# Antibody Fv designs against a SPOR domain-containing protein

Target, a SPOR domain-containing protein from Burkholderiaceae: MRFFEFNSIKPTGPLSPEQARIKSLKDQAKRAQAAVKAERARQKIQAGQRELTKVESTKKMTSNSFKAQYKMNNPYSSWMTAGTYRNFNDALAAALRKKKAGAIVVRVEDGAKMVIYSS

Starting Fv, with heavy and light chains each numbered sequentially: VH: QVQLVQSGAEVKKPGASVKVSCKAFGYTFTSYGIHWVRQAPGQGLEWVGWIYPFIDYTNYAQKFQGRVTMTRDTSISTAYMELSRLRSDDTAVYYCARQRLRFNRFDIWGQGTMVTVSS VL: DIQMTQSPSSVSASVGDRVTIACRASESVDYYLNWYQQRPGKAPQLLIYAASRLQSGVPSRFSGSGSGTDFTLTINSLQPEDFATYYCQQVLETPYTFGGGTKLEIK

Predicted complex (target, then binder):
């Protein structure tokens, strides 16, 4: 008989053994879900940190290492190296000396292997 | 302020020579290329050649080989183009342009020098 | 020598229009392609370098695309100051040849 039960009133007595076991499993699930969320957040932070390190390394490589390269005989031969320099103008000067000496093409790569000059 | 200032207009007879100057301001003259580009009245742009003042390296379009000489005076930050054995189809505006050597870009242009060749 | 072909040779357009200009190289120039604007009576000005990189101070309505042999300059929302002649230039190997130009005129 439900004489004093209202829709807004909840039971306040202790849980049955069966109810307590269900609550324990639900609490374990909530803790596991929170742990998964925390781990995903940590992985996003680590991925972002790896990307920042990659950008910083690329900037260093593009500003302090330059390779002068040339081909003497035909466009299908391998690139030969005239030298590697810390200064772009020195690398370019070396490449242009090879061009003067008869190289058919010359170029300068930065430390990230990007071709930044060609003639 | 970075700029290139060219010498004034010239009127020449066929068979003569002309020497156009290009004075650089506001930057390290030897760290950039200087290119010469001409434009006949109502026509497009034509590459003549270039000089790299750092090492006095020059390279000319085949059309001008034997008639053009490009020089520089680093003490006054000035490049020169001399064109000999002038003919009427050499009538053009002659531009100098600074080459920012990374990525081969011509970022600063002189005002142009009109060279008129007529009998 | 690498030959550069621009099309169209001229185009009429209104303020606010979108215009595209094509440039084709006779052999691959990778990304070594510059675009210039030349207003009447003035020296050329660099707009785009390395096919798609915007030069400092150039409005973002200008963009470049392409690689190899086929390149496009796009001008979004034309302004009155954009009526000029446009040139492409390959800068892979000397002689650094130009396209024939495209004259952009007000309709």
């Amino acid at each position: 008989m439900r004489f004093f039960e209202f829709n807004s009133i909840k039971p306040t007595g202790p849980l049955s053994p069966e109810q307590a076991r269900i609550k324990s499993l639900k609490d374990q699930a909530k803790r596991a879900q929170a742990a998964v969320k925390a781990e995903r957040a940590r992985q996003k932070i680590q991925a972002g940190q790896r990307e920042l390190t990659k950008v910083e390394s690329t900037k260093k490589m593009t500003s302090n290492s330059f390779k002068a390269q040339y081909k003497m005989n035909n466009p299908y031969s391998s690139w030969m190296t005239a030298g590697t320099y810390r200064n772009f103008n020195d690398a370019l000067a070396a490449a242009l000396r090879k061009k003067k000496a008869g190289a058919i093409v010359v170029r300068v790569e930065d430390g990230a292997k990007m071709v930044i000059y060609s003639s | 302020q970075v700029q290139l200032v060219q010498s004034g207009a010239e009127v020449k007879k066929p068979g003569a020579s002309v020497k156009v100057s290009c004075k650089a301001f506001g930057y390290t003259f030897t760290s950039y290329g200087i290119h010469w580009v001409r434009q006949a009245p109502g026509q497009g742009l034509e590459w003549v050649g270039w000089i790299y003042p750092f090492i006095d390296y020059t390279n000319y379009a085949q059309k001008f080989q034997g008639r053009v000489t490009m020089t520089r005076d680093t003490s006054i930050s000035t490049a020169y183009m001399e064109l000999s054995r002038l003919r009427s189809d050499d009538t053009a505006v002659y531009y100098c342009a600074r080459q920012r050597l990374r990525f081969n870009r011509f970022d600063i242009w002189g005002q142009g020098t009109m060279v008129t060749v007529s009998s | 020598d690498i030959q550069m072909t621009q099309s169209p040779s001229s185009v009429s357009a209104s303020v606010g229009d979108r215009v595209t200009i094509a440039c084709r190289a006779s052999e691959s120039v990778d990304y070594y392609l510059n675009w210039y604007q030349q207003r009447p009576g003035k020296a050329p000005q660099l707009l785009i370098y390395a096919a798609s990189r915007l030069q400092s101070g150039v409005p973002s309505r200008f963009s470049g695309s392409g690689s190899g042999t086929d390149f496009t300059l796009t001008i979004n929302s034309l302004q009155p100051e954009d009526f000029a002649t446009y040139y492409c230039q390959q800068v892979l190997e000397t002689p650094y040849t130009f396209g024939g130009g495209t004259k952009l005129e007000i309709k």

Every structure and outcome here is a computed prediction, not a measurement.

## 1. Light Y31M and L92F

Light Y31 hydrogen-bonds to the backbone of target V115, and light L92 uses its own backbone to bond to target S118 and S119. With both changed, the design is logged as a predicted tighter binder than the start and becomes the parent.

Light M31 makes no lasting contact, while light F92 keeps the backbone bonds and rests against target V105. That added hydrophobic contact may outweigh the lost hydrogen bond, though neither change is tested alone.

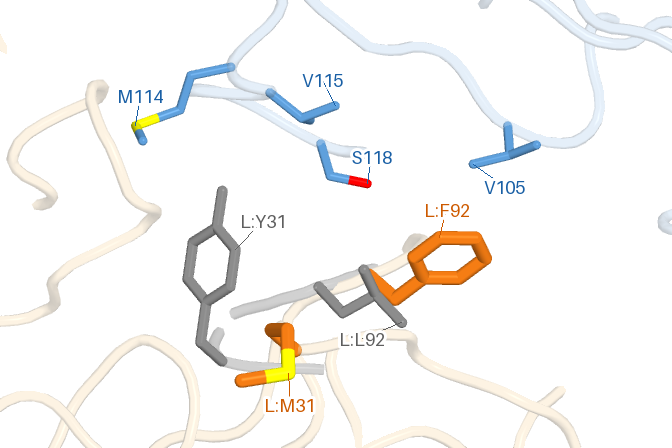
Light L92F and Y31M near target V105, M114, V115 and S118, with old side chains gray, new ones orange and target residues blue. The close-ups each come from a single predicted structure, whose polar contacts are dashed; a bond that most other predictions lack is treated as absent in the text.

## 2. Heavy R102T and N104H

In CDR-H3, heavy R102 lies against target F66 and I116, and heavy N104 hydrogen-bonds to the backbone of target S118. The changes yield a binder predicted to grip less firmly than the parent, and both are dropped.

The model cannot place this design reliably, so its contacts are unknown. Threonine may lack arginine's reach, and histidine may not reproduce the bonding geometry of asparagine.

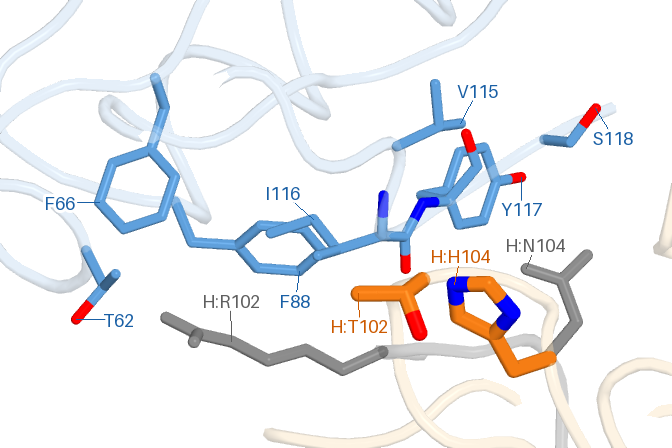
Heavy R102T and N104H, overlaid on the parent's pose, near target F66, I116 and S118.

## 3. Heavy N104R, light Y32L and Y96W

Heavy N104 and light Y96 both bond to the backbone of target S118, and the tyrosine also touches target S119. Light Y32 bonds to the backbone of target V115 and covers V115 and S118. Once the changes are made, the predicted interaction is severely undermined, and the parent stays.

No dependable pose emerges. Replacing several hydrogen-bonding partners of the target's C-terminal segment at once may be more than the interface tolerates.

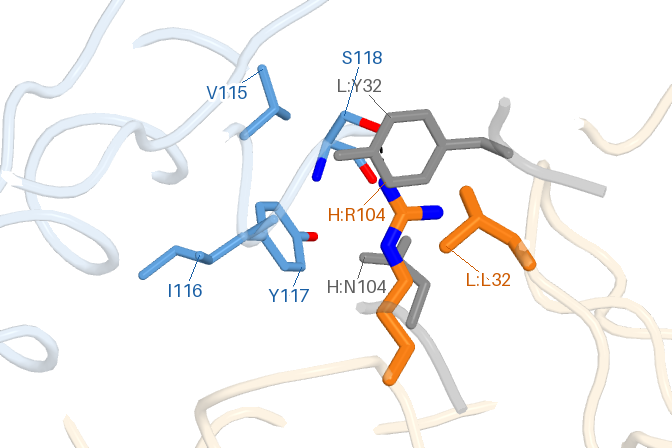
Heavy N104R and light Y32L beside target V115 through S118.

## 4. Heavy R102L and light Y96T

Heavy R102 contacts target F66 and I116, while light Y96 bonds to the backbone of target S118 and meets S119. The predicted binding verdict is much worse, so neither change is kept.

The binding geometry is again uncertain. Both replacements are shorter and may fall short of the target, but their effects cannot be separated.

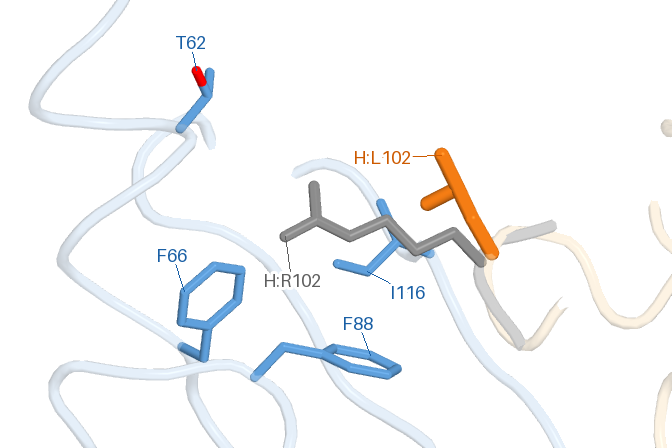
Heavy R102L, overlaid on the parent's pose, near target T62, F66, F88 and I116.

## 5. Light Y32W, F92L and T94D

Light Y32 covers target V115 and S118 and bonds to the V115 backbone. Light F92 rests on target V105, and light T94 only grazes target K99 and S119. This design is logged as likely tighter than the parent in the model, and replaces it.

Light W32 gives up the hydrogen bond but spreads across target V115, I116, Y117 and S118. Light D94 forms a salt bridge with target K99. The restored light L92 loses target V105 while keeping its backbone bonds, and heavy F54 gains contact with target A93. The broader ring and the charge pair are both plausible contributors.

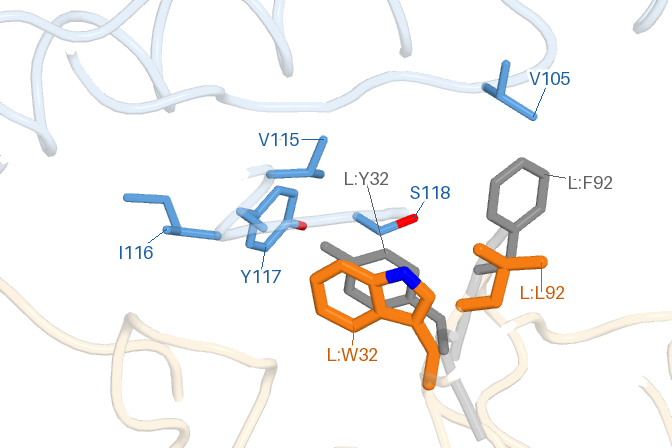
Light Y32W and F92L with target V105 and V115 through S118.

## 6. Heavy F54Y and light M31Y

Heavy F54, in CDR-H2, sits on N89 and A93 of a target helix, while light M31 hardly reaches target V115. The changes yield a binder expected to hold the target more firmly, and both carry forward.

Heavy Y54 keeps the ring's contacts and adds a hydrogen bond to target D90. Light Y31 recovers its bond to the target V115 backbone, and the backbone of heavy S31 now bonds to target N89. Each tyrosine hydroxyl appears to find a polar partner, so either could account for the gain.

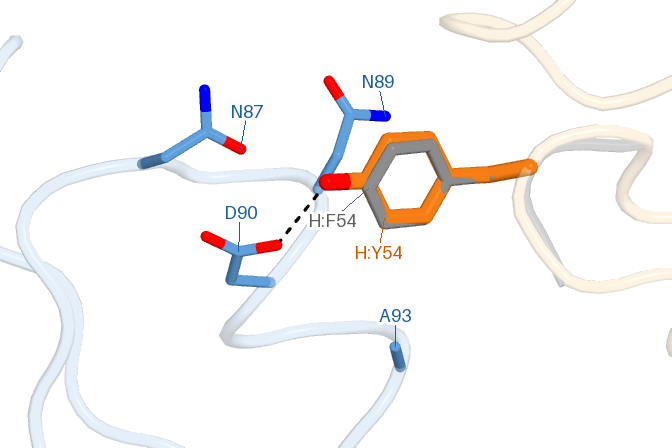
Heavy F54Y beside target N87, N89, D90 and A93.

## 7. Heavy Y54L, light W32L and L92F

Heavy Y54 engages target N89, D90 and A93, light W32 spans target V115 through S118, and the light L92 backbone bonds to target S118 and S119. With these changes made, the computed interaction is weakened, and the parent stands.

Both new leucines merely brush the target. Light F92 bonds only to target S118, although light Y31 gains packing against target M114 and V115. Leucine probably cannot cover the surfaces that the flat aromatic rings do.

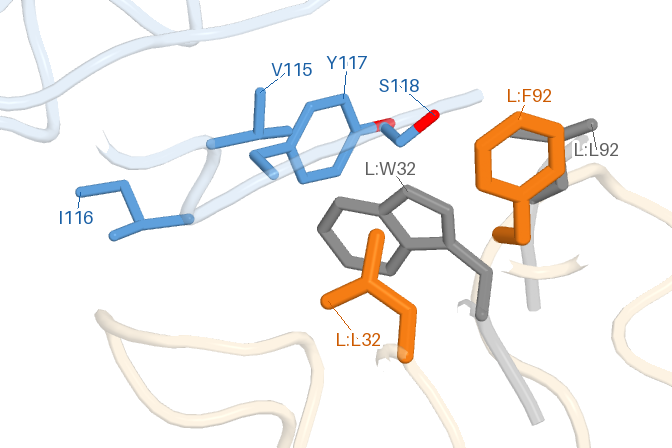
Light W32L and L92F next to target V115 through S118.

## 8. Heavy Q99R and light Y96H

Heavy Q99, in CDR-H3, is scarcely in contact with target Y117, and light Y96 bonds to the target S118 backbone. The verdict on modelled binding is far worse, and the changes are discarded.

Heavy R99 now leans on target Y117, but light H96 holds no stable contact. Heavy F103 loses its packing with target I116, and light D94 loses its salt bridge to target K99. These wider losses suggest that one or both changes disturb how the CDR3 loops sit.

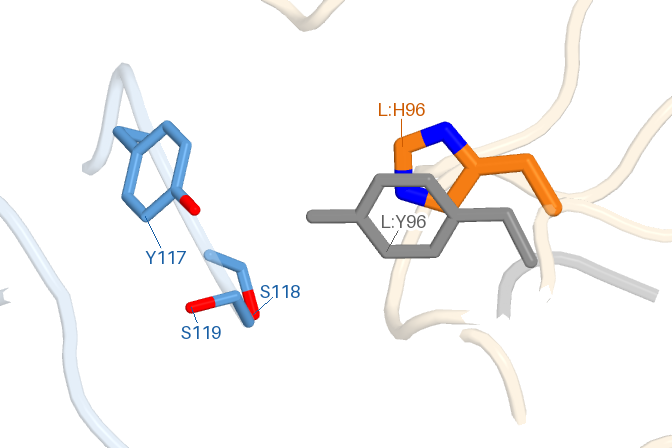
Light Y96H with target Y117, S118 and S119.

## 9. Light L92D and Y96W

In CDR-L3, the light L92 backbone bonds to target S118 and S119, and light Y96 bonds to the target S118 backbone. Predicted binding is logged as about level with the parent, which is retained.

Light D92 keeps the backbone bonds and adds a side-chain bond to target S118, while light W96 only skims target Y117 through S119. Heavy Y54 gains packing on target D90, and heavy S31 loses its bond to target N89. Gains and losses may cancel, and the light Y96 hydrogen bond appears dispensable here.

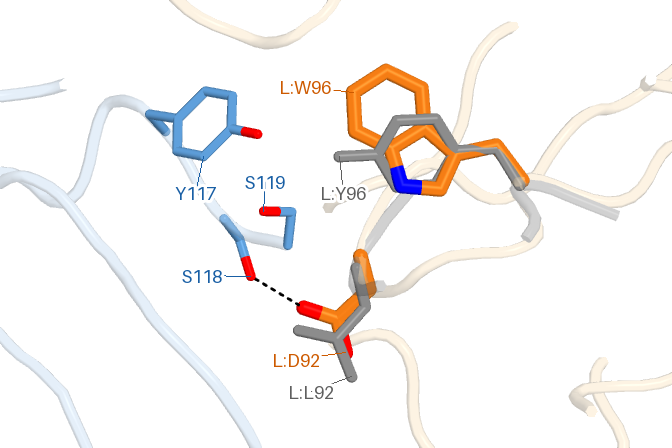
Light L92D and Y96W near target Y117, S118 and S119.

## 10. Light E93I and Y96W

Light E93 has only marginal contact with target S119, and light Y96 bonds to the target S118 backbone. The pair yields a binder predicted to grip more firmly, which becomes the parent.

Light W96 trades the hydrogen bond for packing against target S119. Light I93 sits at the edge of target K99, I104, V105 and S119. Since the same tryptophan brings no net gain in design 9, isoleucine may help by suiting this partly hydrophobic patch, but its contacts are too faint to settle that.

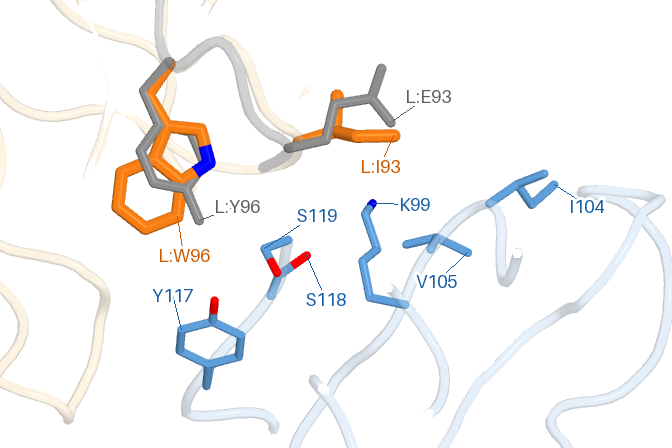
Light Y96W and E93I with target K99, I104, V105 and S119.

## 11. Heavy S31T, Y57V and R102I

Heavy S31 grazes target N89, and heavy Y57 rests on target L96. In this parent, heavy R102 lies along target F88 and I116, bonds to the target T62 backbone and forms a salt bridge with target D110. The predicted verdict is a large loss of binding, so the parent stays.

Heavy T31 gains packing on target N89, but heavy Y52 loses its bond to that residue's backbone, and heavy V57 disengages. Heavy I102 keeps the hydrophobic contacts and neither polar one, which suggests that arginine's charged tip matters.

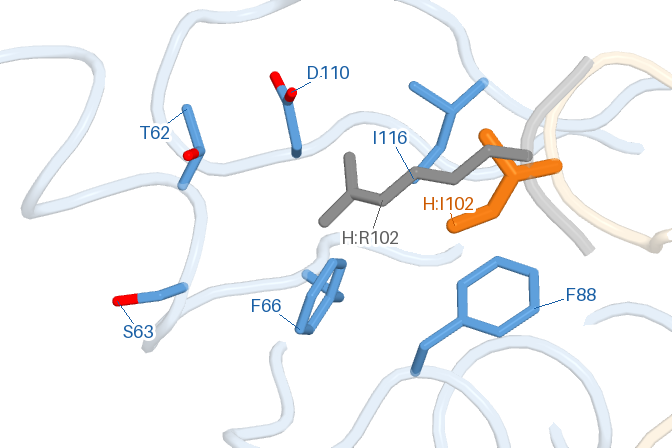
Heavy R102I among target T62, F88, D110 and I116.

## 12. Heavy Y57Q and R102N

Heavy Y57 contacts target L96, and heavy R102 reaches target T62, F88, D110 and I116. The design is logged as a much looser binder by prediction and is set aside.

Heavy Q57 touches target L96 and K100 and bonds to the L96 backbone, whereas heavy N102 retains only target I116. The losses at heavy 102 seem the likelier cause, since asparagine is short and uncharged.

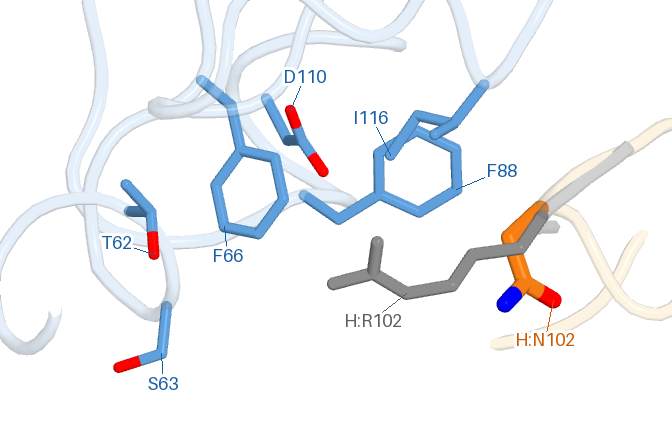
Heavy R102N among target T62, F88, D110 and I116.

## 13. Heavy Y57L and light Y31W

Heavy Y57 lies on target L96, and light Y31 bonds to the target V115 backbone. The changes yield a binder modelled to hold on far less firmly, and neither is kept.

Heavy L57 still meets target L96, but heavy Y52 loses its bond to the target N89 backbone. Light W31 loses the tyrosine's bond and just brushes target M114. The missing hydrogen bonds may explain the drop, with tryptophan's bulk a poor substitute for a well-placed hydroxyl.

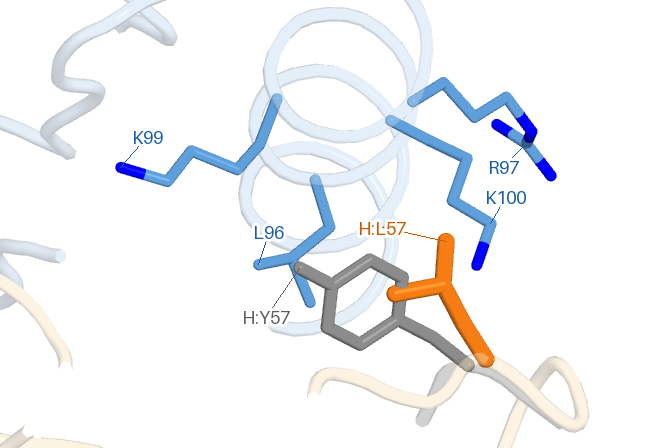
Heavy Y57L beside target L96, R97, K99 and K100.

## 14. Heavy Y54N and I55T, light D94P

Heavy Y54 covers target N89, D90 and A93 and bonds to D90. Heavy I55 touches target A93, and light D94 pairs with target K99. Once the changes are made, the predicted interaction is roughly preserved, and the parent remains.

Heavy N54 and T55 largely let go, and light P94 exchanges the salt bridge for contact with target S119. Bonds from heavy Y52 to target N89 and heavy R102 to target T62 also disappear. New packing of heavy Y57 on target K100 and heavy R102 on target F66 may compensate, but the contacts do not fully explain the even result.

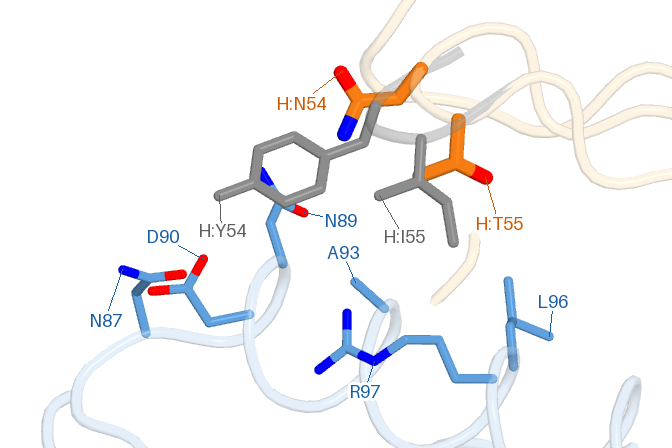
Heavy Y54N and I55T near target N89, D90, A93 and L96.

## 15. Heavy Y57R and F103E

Heavy Y57 rests on target L96. Heavy F103 lies against target M114 and I116 and pairs backbone to backbone with I116. The computed binding verdict is far worse, and the parent is kept.

Heavy R57 brings its positive charge close to target K100, and heavy E103 keeps only the backbone bond. Heavy Y52 and R102 lose their bonds to the target backbone, and heavy Y54 leaves target A93. Charge repulsion and lost hydrophobic packing probably both contribute.

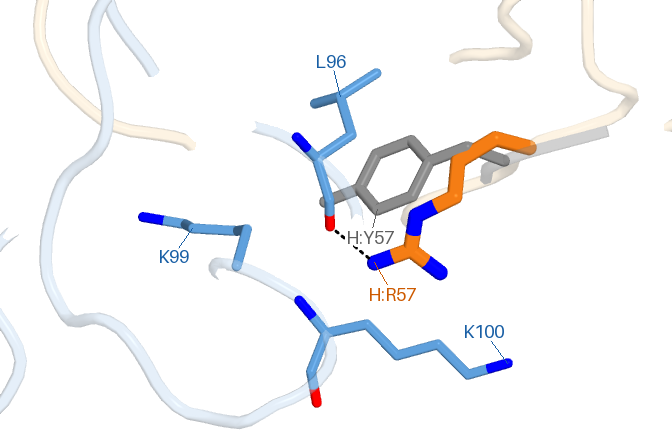
Heavy Y57R beside target L96, K99 and K100.

## Final design and what the target favors

Design 10 is the best overall and is predicted to bind far better than the start. It carries heavy F54Y and light Y32W, E93I, T94D and Y96W.

Final sequence: VH: QVQLVQSGAEVKKPGASVKVSCKAFGYTFTSYGIHWVRQAPGQGLEWVGWIYPYIDYTNYAQKFQGRVTMTRDTSISTAYMELSRLRSDDTAVYYCARQRLRFNRFDIWGQGTMVTVSS VL: DIQMTQSPSSVSASVGDRVTIACRASESVDYWLNWYQQRPGKAPQLLIYAASRLQSGVPSRFSGSGSGTDFTLTINSLQPEDFATYYCQQVLIDPWTFGGGTKLEIK

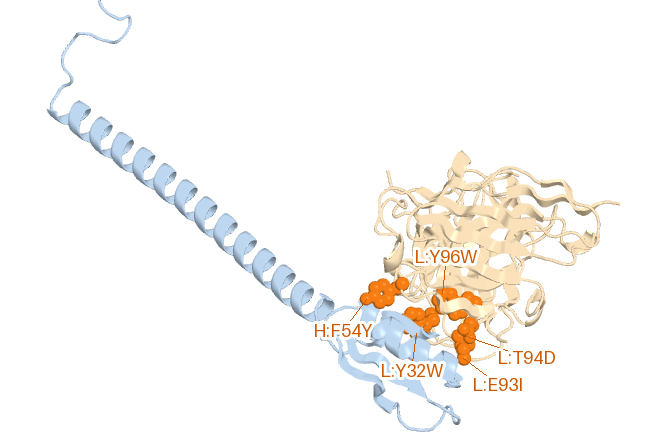
The whole final complex, with the target pale blue, the binder pale orange and side chains that differ from the start as orange spheres.

Because changes always come in groups, preferences at single positions are inferences. Along target M114 through S119, the predictions favor aromatic cover from heavy F103 and light W32 and W96, plus hydrogen bonds to the target backbone from heavy N104 and light Y31. Light 92 works mainly through its backbone and accepts varied side chains, and a hydrophobic residue may suit light 93.

At heavy 102 they favor arginine, whose long chain lies on target F88 and I116 while its charge meets target D110. On the target helix, heavy W50, Y52, Y57 and L101 cover the patch around target L92 and L96. Heavy Y54 and light D94 supply polar partners for target D90 and K99, though design 14 suggests both are replaceable.

The predictions disfavor every design that replaces heavy Y57, R102 or N104. They also argue against leucine at light 32, tryptophan at light 31, threonine or histidine at light 96, a positive charge beside target K100, and an acidic side chain against target M114 and I116.